Fitting a nanobody to a bacterial toxin

A proline in a loop of our target, a bacterial toxin, presents its small, rigid ring to the binder, and nonpolar side chains gather around it. Beside this loop run strands bearing valine, phenylalanine and leucine, with charged residues nearby. The binder is a nanobody of 123 residues. All the structures here are modelled, so every effect on binding is a prediction and not a measurement.

The target sequence: MGSYRLTQAADEDFENIFDYGIDTFGLAQALKYQNNLKQKFADIATNPLLYPAVEHIRPGYRRCVYESHAIYYVFDDLGVLIVRILGQQDPGTAF

The starting nanobody: QVQLQESGGGLVQAGGSLRLSCTTSGRTSNIITVSWFRQAPGEEREFVGAIQASSGSTDYADSVKGRFTISRDNAKNTFYLQMNSLKTEDTAVYYCAALAYDGDDRAETKVYWGQGTQVTVSS

The two are predicted to dock like this:
Amino acid sequence: MGSYRLTQAADEDFENIFDYGIDTFGLAQALKYQNNLKQKFADIATNPLLYPAVEHIRPGYRRCVYESHAIYYVFDDLGVLIVRILGQQDPGTAF
Amino acid sequence: QVQLQESGGGLVQAGGSLRLSCTTSGRTSNIITVSWFRQAPGEEREFVGAIQASSGSTDYADSVKGRFTISRDNAKNTFYLQMNSLKTEDTAVYYCAALAYDGDDRAETKVYWGQGTQVTVSS
């Protein structure tokens, strides 16, 4: 089983997504979306080569899209590092 | 923390071959991916190919697939770009870049760039 970690920036992204979800859609939907994101992190950790490289955005990065968010990550033999979780409809460049 | 230096560029006839080297130094155990890019005058920088340091997995731009191969020599901390069947369109400055952890806790990453090496393909 692969493991994953989040950078400080990704951790803040994750929290902000949850808070936005509560404010906009309510707690039940925010919790469902958060749990689905966690499952996607686990999926990435299991098969880190499954999702496309996005070298044109940043050397070494890969991107997994889930719903309205893009999960950016890198990996090595110790595991996956989730670098950012950015909104696709508001693609602020945080790199 | 990581330094890169390209070498091996030069003038070559179309159809020929050339091997570029990217020699890495510093905290080379922190390297996650080494990537090659190229830029011709008046053009945007273009991705060429990359290698994942831990697995050896490679990926290439469609324009170079089947002609270019990336490899590494762990003992020399060097990554290679083997360029075969060269075309005049391959003329560019070639850069290597390394994505690496920035620190021992593996909590942050940074991209380091080499200075580039000129490749000129004549007809």
């Amino acid at each position: 089983m692969g493991s994953y970690r989040l950078t400080q920036a990704a951790d803040e992204d994750f929290e902000n997504i949850f808070d936005y979800g509560i404010d906009t859609f309510g707690l039940a939907q925010a919790l469902k979306y958060q749990n689905n994101l966690k499952q996607k992190f686990a999926d990435i950790a299991t098969n880190p080569l499954l999702y496309p490289a996005v070298e044109h955005i940043r050397p070494g990065y890969r991107r997994c899209v889930y719903e309205s968010h893009a999960i950016y990550y890198v990996f090595d033999d110790l595991g996956v590092l989730i670098v950012r979780i950015l909104g696709q409809q508001d693609p602020g460049t945080a790199f | 923390q990581v330094q890169l230096q390209e070498s091996g560029g030069g003038l070559v006839q179309a159809g020929g071959s050339l091997r570029l080297s990217c020699t890495t130094s510093g905290r080379t155990s922190n390297i996650i991916t080494v990537s090659w890019f190229r830029q011709a005058p008046g053009e945007e920088r273009e991705f060429v190919g990359a290698i994942q340091a831990s697995s050896g997995s490679t990926d290439y731009a469609d324009s170079v697939k089947g002609r270019f191969t990336i490899s590494r020599d762990n003992a020399k901390n060097t990554f290679y770009l083997q360029m075969n069947s060269l075309k005049t369109e391959d003329t560019a400055v070639y850069y290597c870049a390394a994505l690496a952890y920035d620190g021992d806790d593996r909590a942050e990453t940074k991209v380091y760039w080499g200075q580039g090496t000129q490749v000129t393909v004549s007809s």

Numbering runs sequentially along each chain, without an antibody scheme. The binder's Phe37, Ala97, Val111 and Trp113 surround that proline, the target's Pro59. Of the nanobody's three binding loops, CDR1 meets target Glu55 and Gly60, CDR2 reaches Phe75 and Asp77, and CDR3 covers Tyr61, Val74 and Leu81. This design is our first running best, and every substitution is made in the binder.

What is the likely effect of Ala97 to Leu with Ala107 to Gln? Ala97 rests against target Pro59, while Ala107 only grazes target Arg5, Thr7 and Leu81. Likely a large loss in binding. No reliable bound arrangement emerges. Leucine may crowd the proline, but we cannot separate the two substitutions.

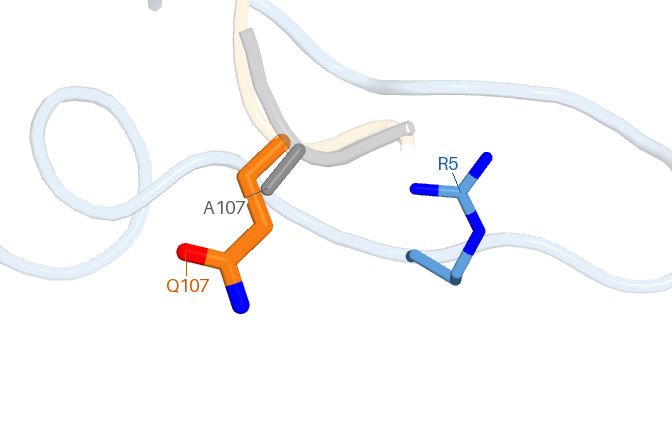
Ala107 to Gln is overlaid on the earlier pose near target Arg5, with the old side chain gray, the new one orange and the target blue. Dashes in these pictures mark polar contacts in a single prediction; some don't hold up in repeat predictions, and the text doesn't count them.

How would you sum up Tyr101 to His with Thr109 to Tyr? Tyr101 hydrogen bonds to target Asp76 and leans on Leu81, and Thr109 brushes target Arg58, Tyr61, Val74 and Leu81. Predicted binding is greatly reduced, and the nanobody's placement becomes uncertain. A shorter reach at 101 or extra bulk at 109 could be responsible.

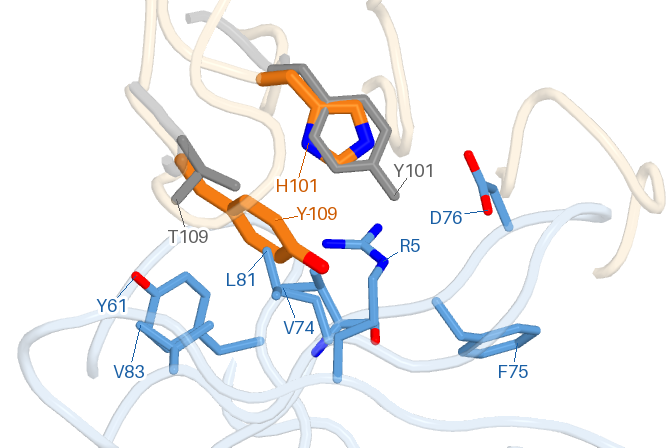
Tyr101 to His and Thr109 to Tyr are overlaid on the earlier pose among target Tyr61, Val74, Asp76 and Leu81.

Is Leu99 to Pro bad news? This CDR3 leucine lies across target Gly60, Tyr61 and Val74. Yes, binding is expected to suffer badly, and no dependable complex forms in the model. Proline reaches less far and constrains the backbone, so it probably cannot cover the same nonpolar patch.

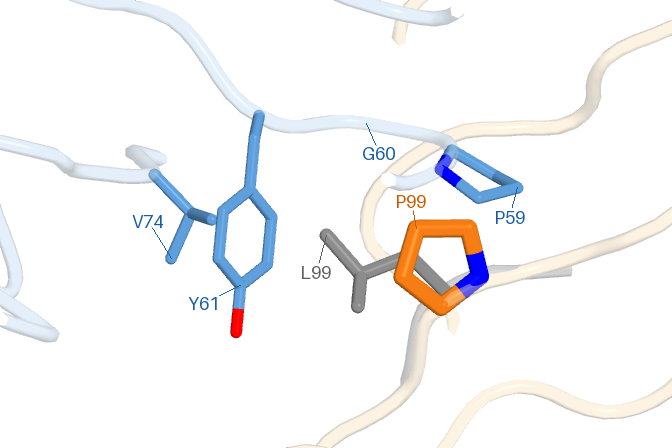
Leu99 to Pro is overlaid on the earlier pose beside target Pro59, Gly60, Tyr61 and Val74.

Were the binder to carry Gln52 to Ile and Ala107 to Asp, how would it fare? Gln52 lies against target Phe75 and hydrogen bonds to its backbone, while Ala107 skims target Thr7. Likely far worse than the running best, with no clear binding position. Isoleucine's side chain cannot make that hydrogen bond, a plausible cause, though this trial isolates neither change.

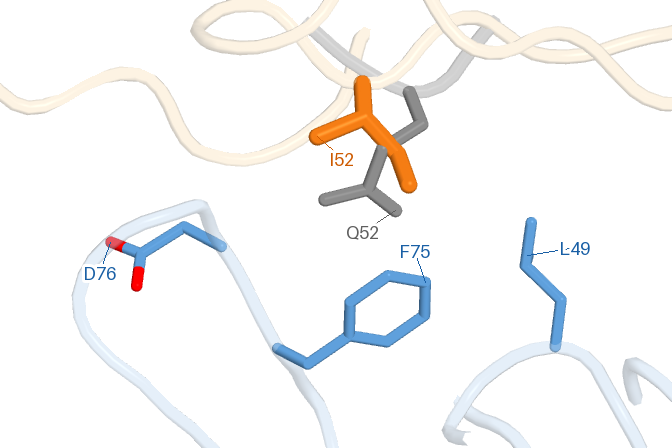
Gln52 to Ile is shown with target Leu49, Phe75 and Asp76.

May I ask whether Ser54 to Asn with Ala107 to Val is bad news? Ser54 sits against target Asp77, and Ala107 has only its glancing contacts. Yes, the prediction is very bad news. Both side chains grow, but without a trustworthy structure the contacts do not explain the loss.

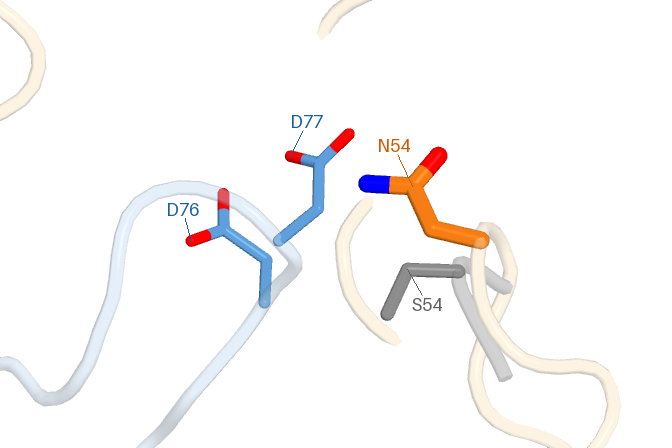
Ser54 to Asn is shown beside target Asp76 and Asp77.

What should we expect from Ser35 to Asn with Asp59 to Thr? Ser35 hydrogen bonds to target Glu55, whereas the binder's Asp59 has no lasting contact. Likely a large loss, and the modelled complex is unsettled. Perhaps the short hydroxyl meets the glutamate at a distance an amide cannot match, although the second substitution may also contribute.

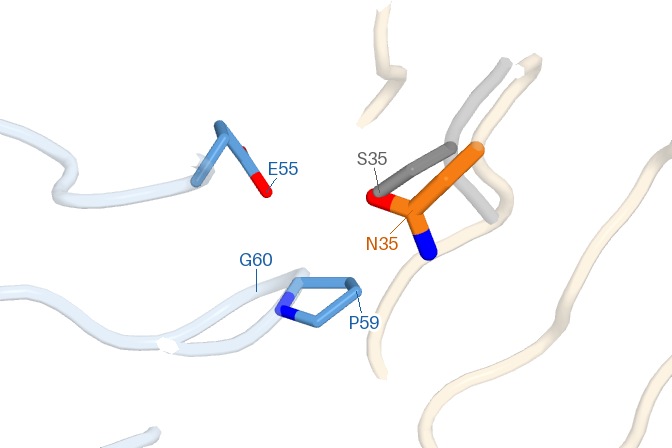
Ser35 to Asn is shown with target Glu55, Pro59 and Gly60.

What, in brief, follows from Glu108 to Gly? The glutamate makes only faint contact with Gln8, in a target helix. Sharply reduced binding is predicted, with no convincing placement. So faint a contact hardly explains this. Glycine's flexibility may loosen CDR3 and unsettle its neighbours.

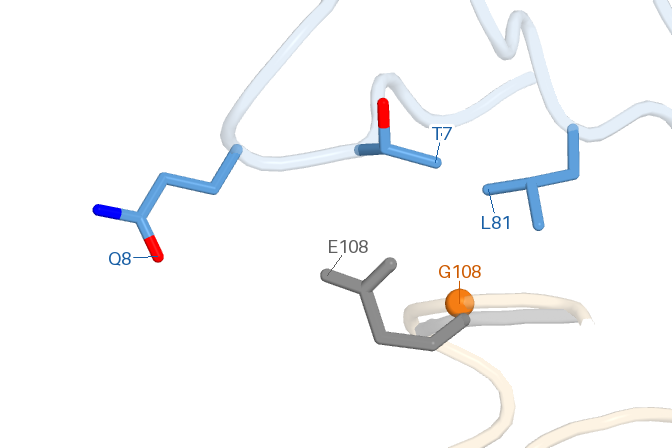
Glu108 to Gly is shown near target Thr7, Gln8 and Leu81.

Does Tyr101 to Arg hurt? Remember that the tyrosine engages both Asp76 and Leu81 of the target. Yes, computed binding suffers heavily, and the bound geometry is unresolved. Arginine might pair with the aspartate, but it gives up the aromatic ring and brings positive charge near target Arg5, either of which could outweigh that attraction.

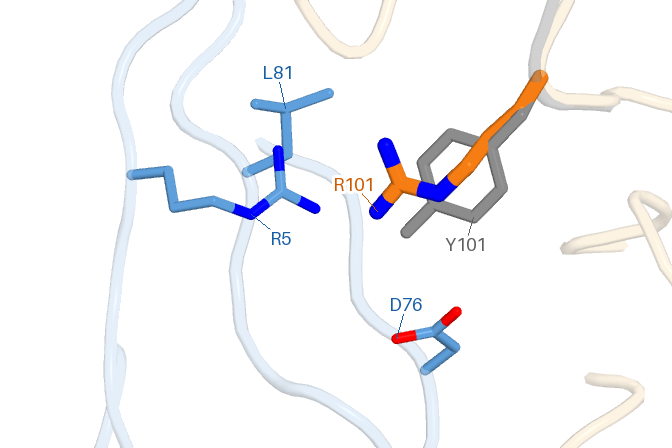
Tyr101 to Arg is overlaid on the earlier pose with target Arg5, Asp76 and Leu81.

How would a binder with Ser54 to Asn and Val111 to Asp compare? Ser54 touches target Asp77, and Val111 nestles against target Arg58 and Pro59. Likely worse than the running best, again without a reliable complex. Burying a charge against proline may be costly, but the asparagine could share the blame.

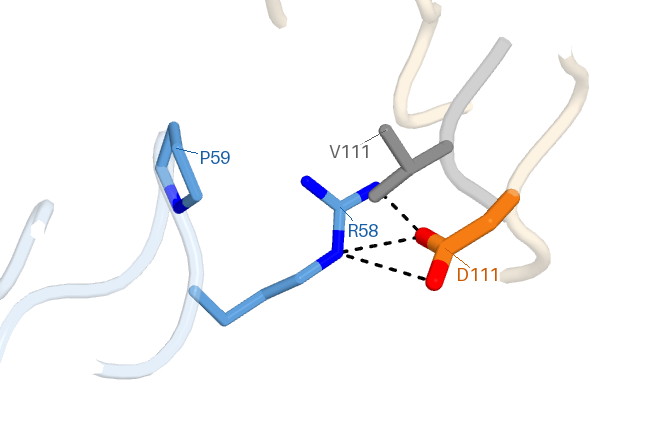
Val111 to Asp is shown with target Arg58 and Pro59.

Would you call Ala107 to Thr, on its own, bad news? The alanine just reaches target Arg5, Thr7 and Leu81. Neither good nor bad: predicted binding is about the same, and we keep the starting design. Threonine still grazes Thr7 and Leu81, suggesting there is room for it but little for it to grip.

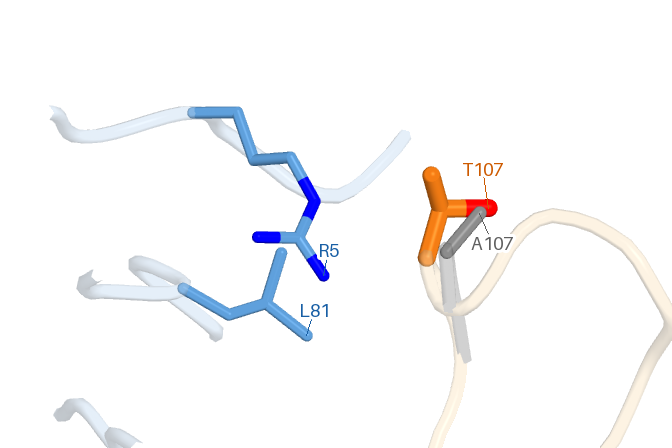
Ala107 to Thr is shown near target Arg5 and Leu81.

What is the likely effect of Ser57 to Thr with Tyr101 to Leu? Ser57 has no consistent partner, while Tyr101 spans target Asp76 and Leu81. Likely a large loss, with no firm placement. Leucine stays nonpolar but lacks tyrosine's flat ring and hydroxyl, which may matter, though threonine's part is unknown.

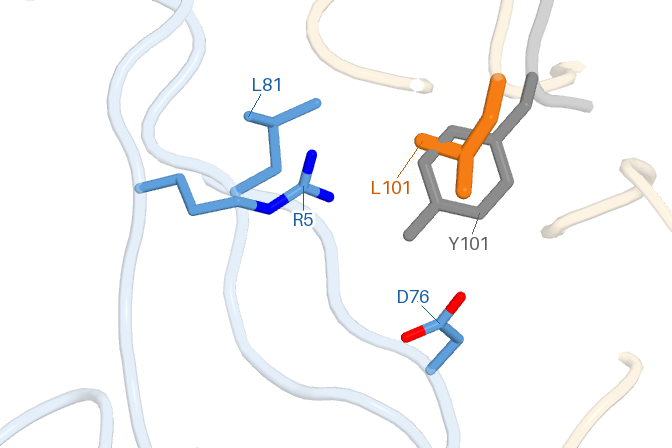
Tyr101 to Leu is shown with target Arg5, Asp76 and Leu81.

How would you summarise Ser57 to Ala with Lys110 to Pro? Ser57 holds nothing steadily, and Lys110 brushes target Arg58. Predicted binding is enhanced, and both substitutions enter the running best. Ala57 now rests on target Leu49. Pro110 still only brushes Arg58, but the backbone of binder Thr109 gains a hydrogen bond to that arginine. Meanwhile Ala97 leaves target Pro59, and Tyr101 loses its hydrogen bond to target Asp76. Nonpolar contact, a stiffer loop or relief of charge repulsion could each account for the gain.

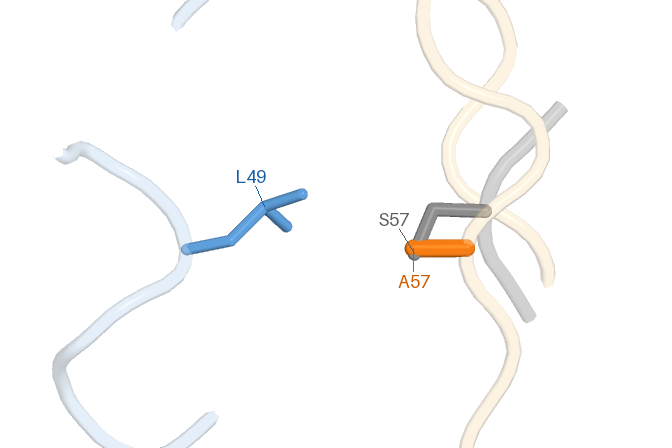
Ser57 to Ala is shown beside target Leu49.

Is Asp105 to Tyr trouble for this new running best? The aspartate lies at the fringe of target Arg5. Yes, modelled binding falls steeply, and no stable arrangement is found. The contacts say little here, though the negative charge may help near the arginine or support the shape of CDR3.

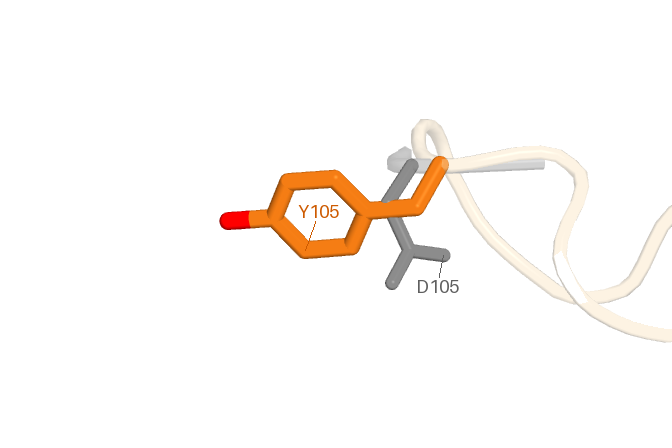
Asp105 to Tyr is overlaid on the earlier pose, with no target residue close enough to draw.

Were the binder to carry Gln52 to Phe, how would it fare? Gln52 contacts target Phe75 and bonds to its backbone. Likely far worse, with the complex in doubt. Like isoleucine, phenylalanine lacks the polar amide, so both trials suggest that the hydrogen bond matters more than added nonpolar surface.

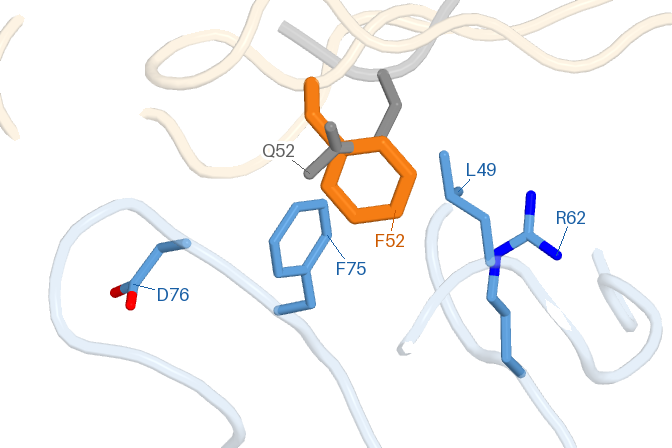
Gln52 to Phe is shown among target Leu49, Arg62, Phe75 and Asp76.

May I ask whether Thr109 to Pro is bad news? Thr109 now hydrogen bonds to target Tyr61 and, through its backbone, to target Arg58. No, it is very good news: predicted binding is far better, and the proline is carried forward. Pro109 gives up the Tyr61 bond, keeps the Arg58 bond and presses on target Leu81. Binder Arg106 trades its links to target Arg5 and Asp76 for a backbone-to-backbone hydrogen bond with Gln8 and a salt bridge with Asp11. Adjacent prolines plausibly hold CDR3 in a shape that suits the site.

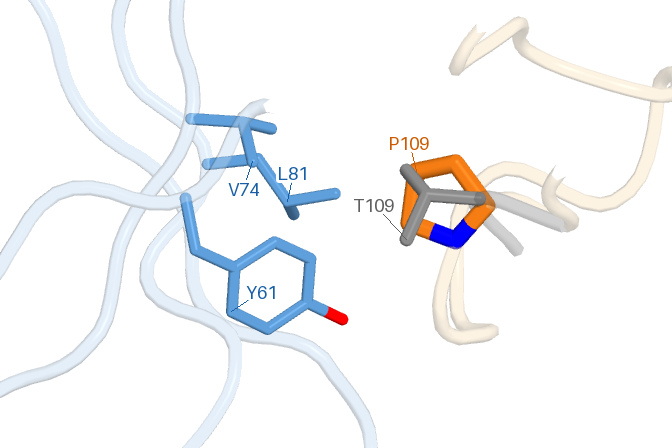
Thr109 to Pro is shown with target Tyr61, Val74 and Leu81.

What should we expect from Thr33 to Trp? This CDR1 threonine sits against target Gly60. Likely a large loss. Tryptophan keeps Gly60 and adds target Phe75, but binder Ile32, Ala50 and Ser54 lose touch with target Val74, Glu55 and Asp76, respectively. The big ring seems to prop the surfaces apart.

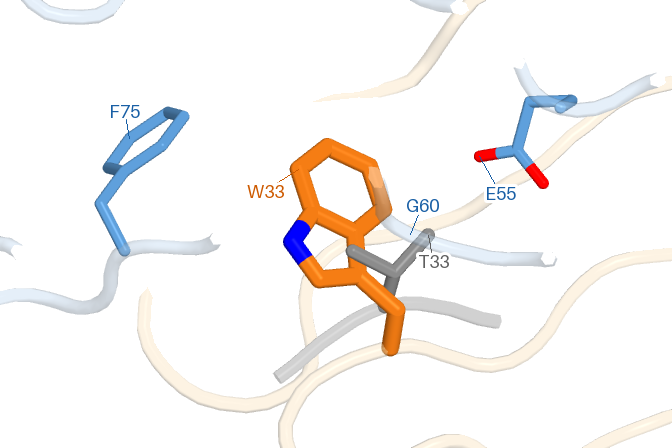
Thr33 to Trp is shown with target Glu55, Gly60 and Phe75.

What, in brief, follows from Ala107 to Asp alone? In the running best, the alanine skims target Thr7 and Leu81. Enhanced binding is predicted, and we keep the substitution. Asp107 settles on Thr7 and hydrogen bonds to the backbone of target Gln8, probably because a carboxylate suits an exposed backbone amide. Binder Arg106 moves its backbone bond from Gln8 back to target Arg5, despite their like charges. Tyr101 shifts from target Asp76 to Leu81, and Ser54 leaves target Asp77. The earlier loss with this aspartate may therefore reflect its companion, Ile52, or a loop that still lacked the prolines.

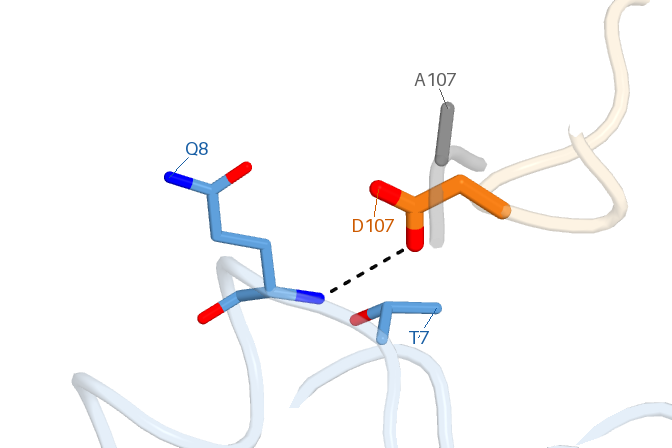
Ala107 to Asp is shown beside target Thr7 and Gln8.

How would the binder fare with Ala57 to Ser and Leu99 to Asn? Ala57 touches target Leu49, and Leu99 covers target Gly60, Tyr61 and Val74. Likely worse than the running best. Ser57 retains its contact, but Asn99 only grazes target Pro59, Gly60 and Val74. Lost nonpolar cover is the likelier cause, and a new salt bridge from binder Asp105 to target Arg5 apparently cannot compensate.

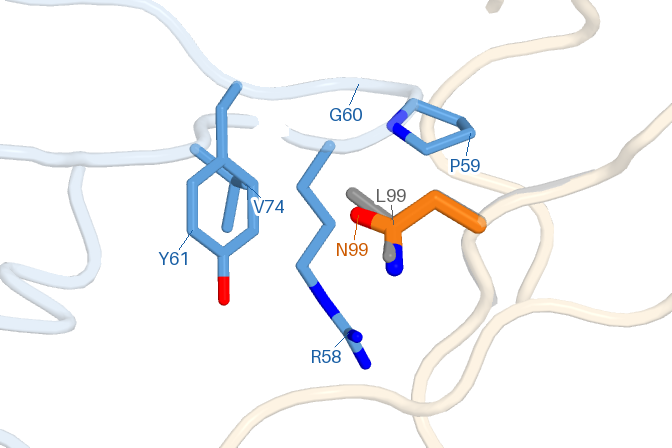
Leu99 to Asn is shown with target Arg58, Pro59, Gly60, Tyr61 and Val74.

Is Tyr101 to Asn with Glu108 to Lys bad news? Tyr101 leans on target Leu81, while Glu108 now hydrogen bonds to target Tyr61 and touches Val83. Yes, binding is expected to be far weaker. Asn101 scarcely reaches target Arg5 and Asp76, and Lys108 lies against the similarly charged target Arg58. Binder Arg106 also loses a salt bridge to Asp76. Lost packing and charge repulsion may both contribute.

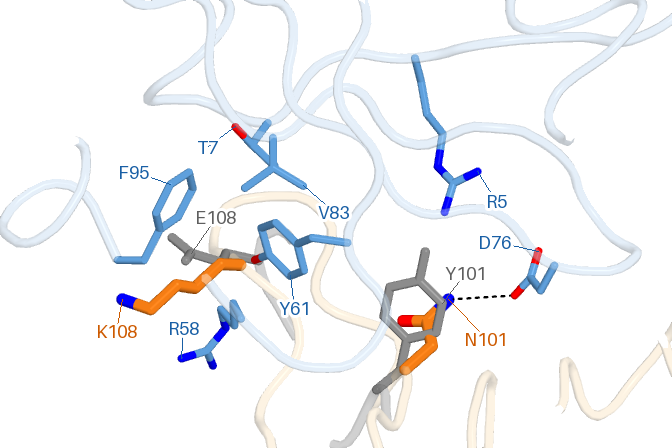
Tyr101 to Asn and Glu108 to Lys are shown among target Arg5, Arg58, Tyr61, Asp76 and Val83.

The best design overall carries Ser57 to Ala, Ala107 to Asp, Thr109 to Pro and Lys110 to Pro. It is predicted to bind far better than the start, and its interface is modelled with confidence.

Its sequence: QVQLQESGGGLVQAGGSLRLSCTTSGRTSNIITVSWFRQAPGEEREFVGAIQASSGATDYADSVKGRFTISRDNAKNTFYLQMNSLKTEDTAVYYCAALAYDGDDRDEPPVYWGQGTQVTVSS

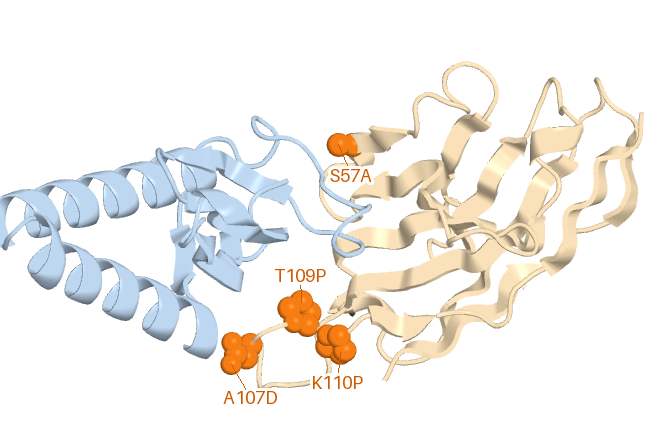
The whole final complex shows the target in pale blue and the binder in pale orange, with side chains that differ from the start as orange spheres.

So what does this target want? Around its Pro59, Gly60, Tyr61 and Val74, the predictions favor close nonpolar cover, supplied by binder Phe37, Leu99, Val111 and Trp113, with a compact residue at 33. They favor Tyr101 against target Leu81, and well-placed polar partners: Ser35 for target Glu55, Gln52 for the backbone of target Phe75, Asp107 for the backbone of target Gln8, and Glu108 for target Tyr61. In CDR3 they favor proline at 109, whose backbone holds target Arg58. Ala57 and Pro110 are supported only as a pair, and positions 35 and 111 are tested only alongside other changes.

The predictions disfavor bulk at binder position 33, a nonpolar side chain at 52, proline or a polar residue at 99, and giving up Tyr101, Asp105 or Glu108. Above all, they favor keeping the central contacts intact while refining the stretch of CDR3 that starts out only brushing the target.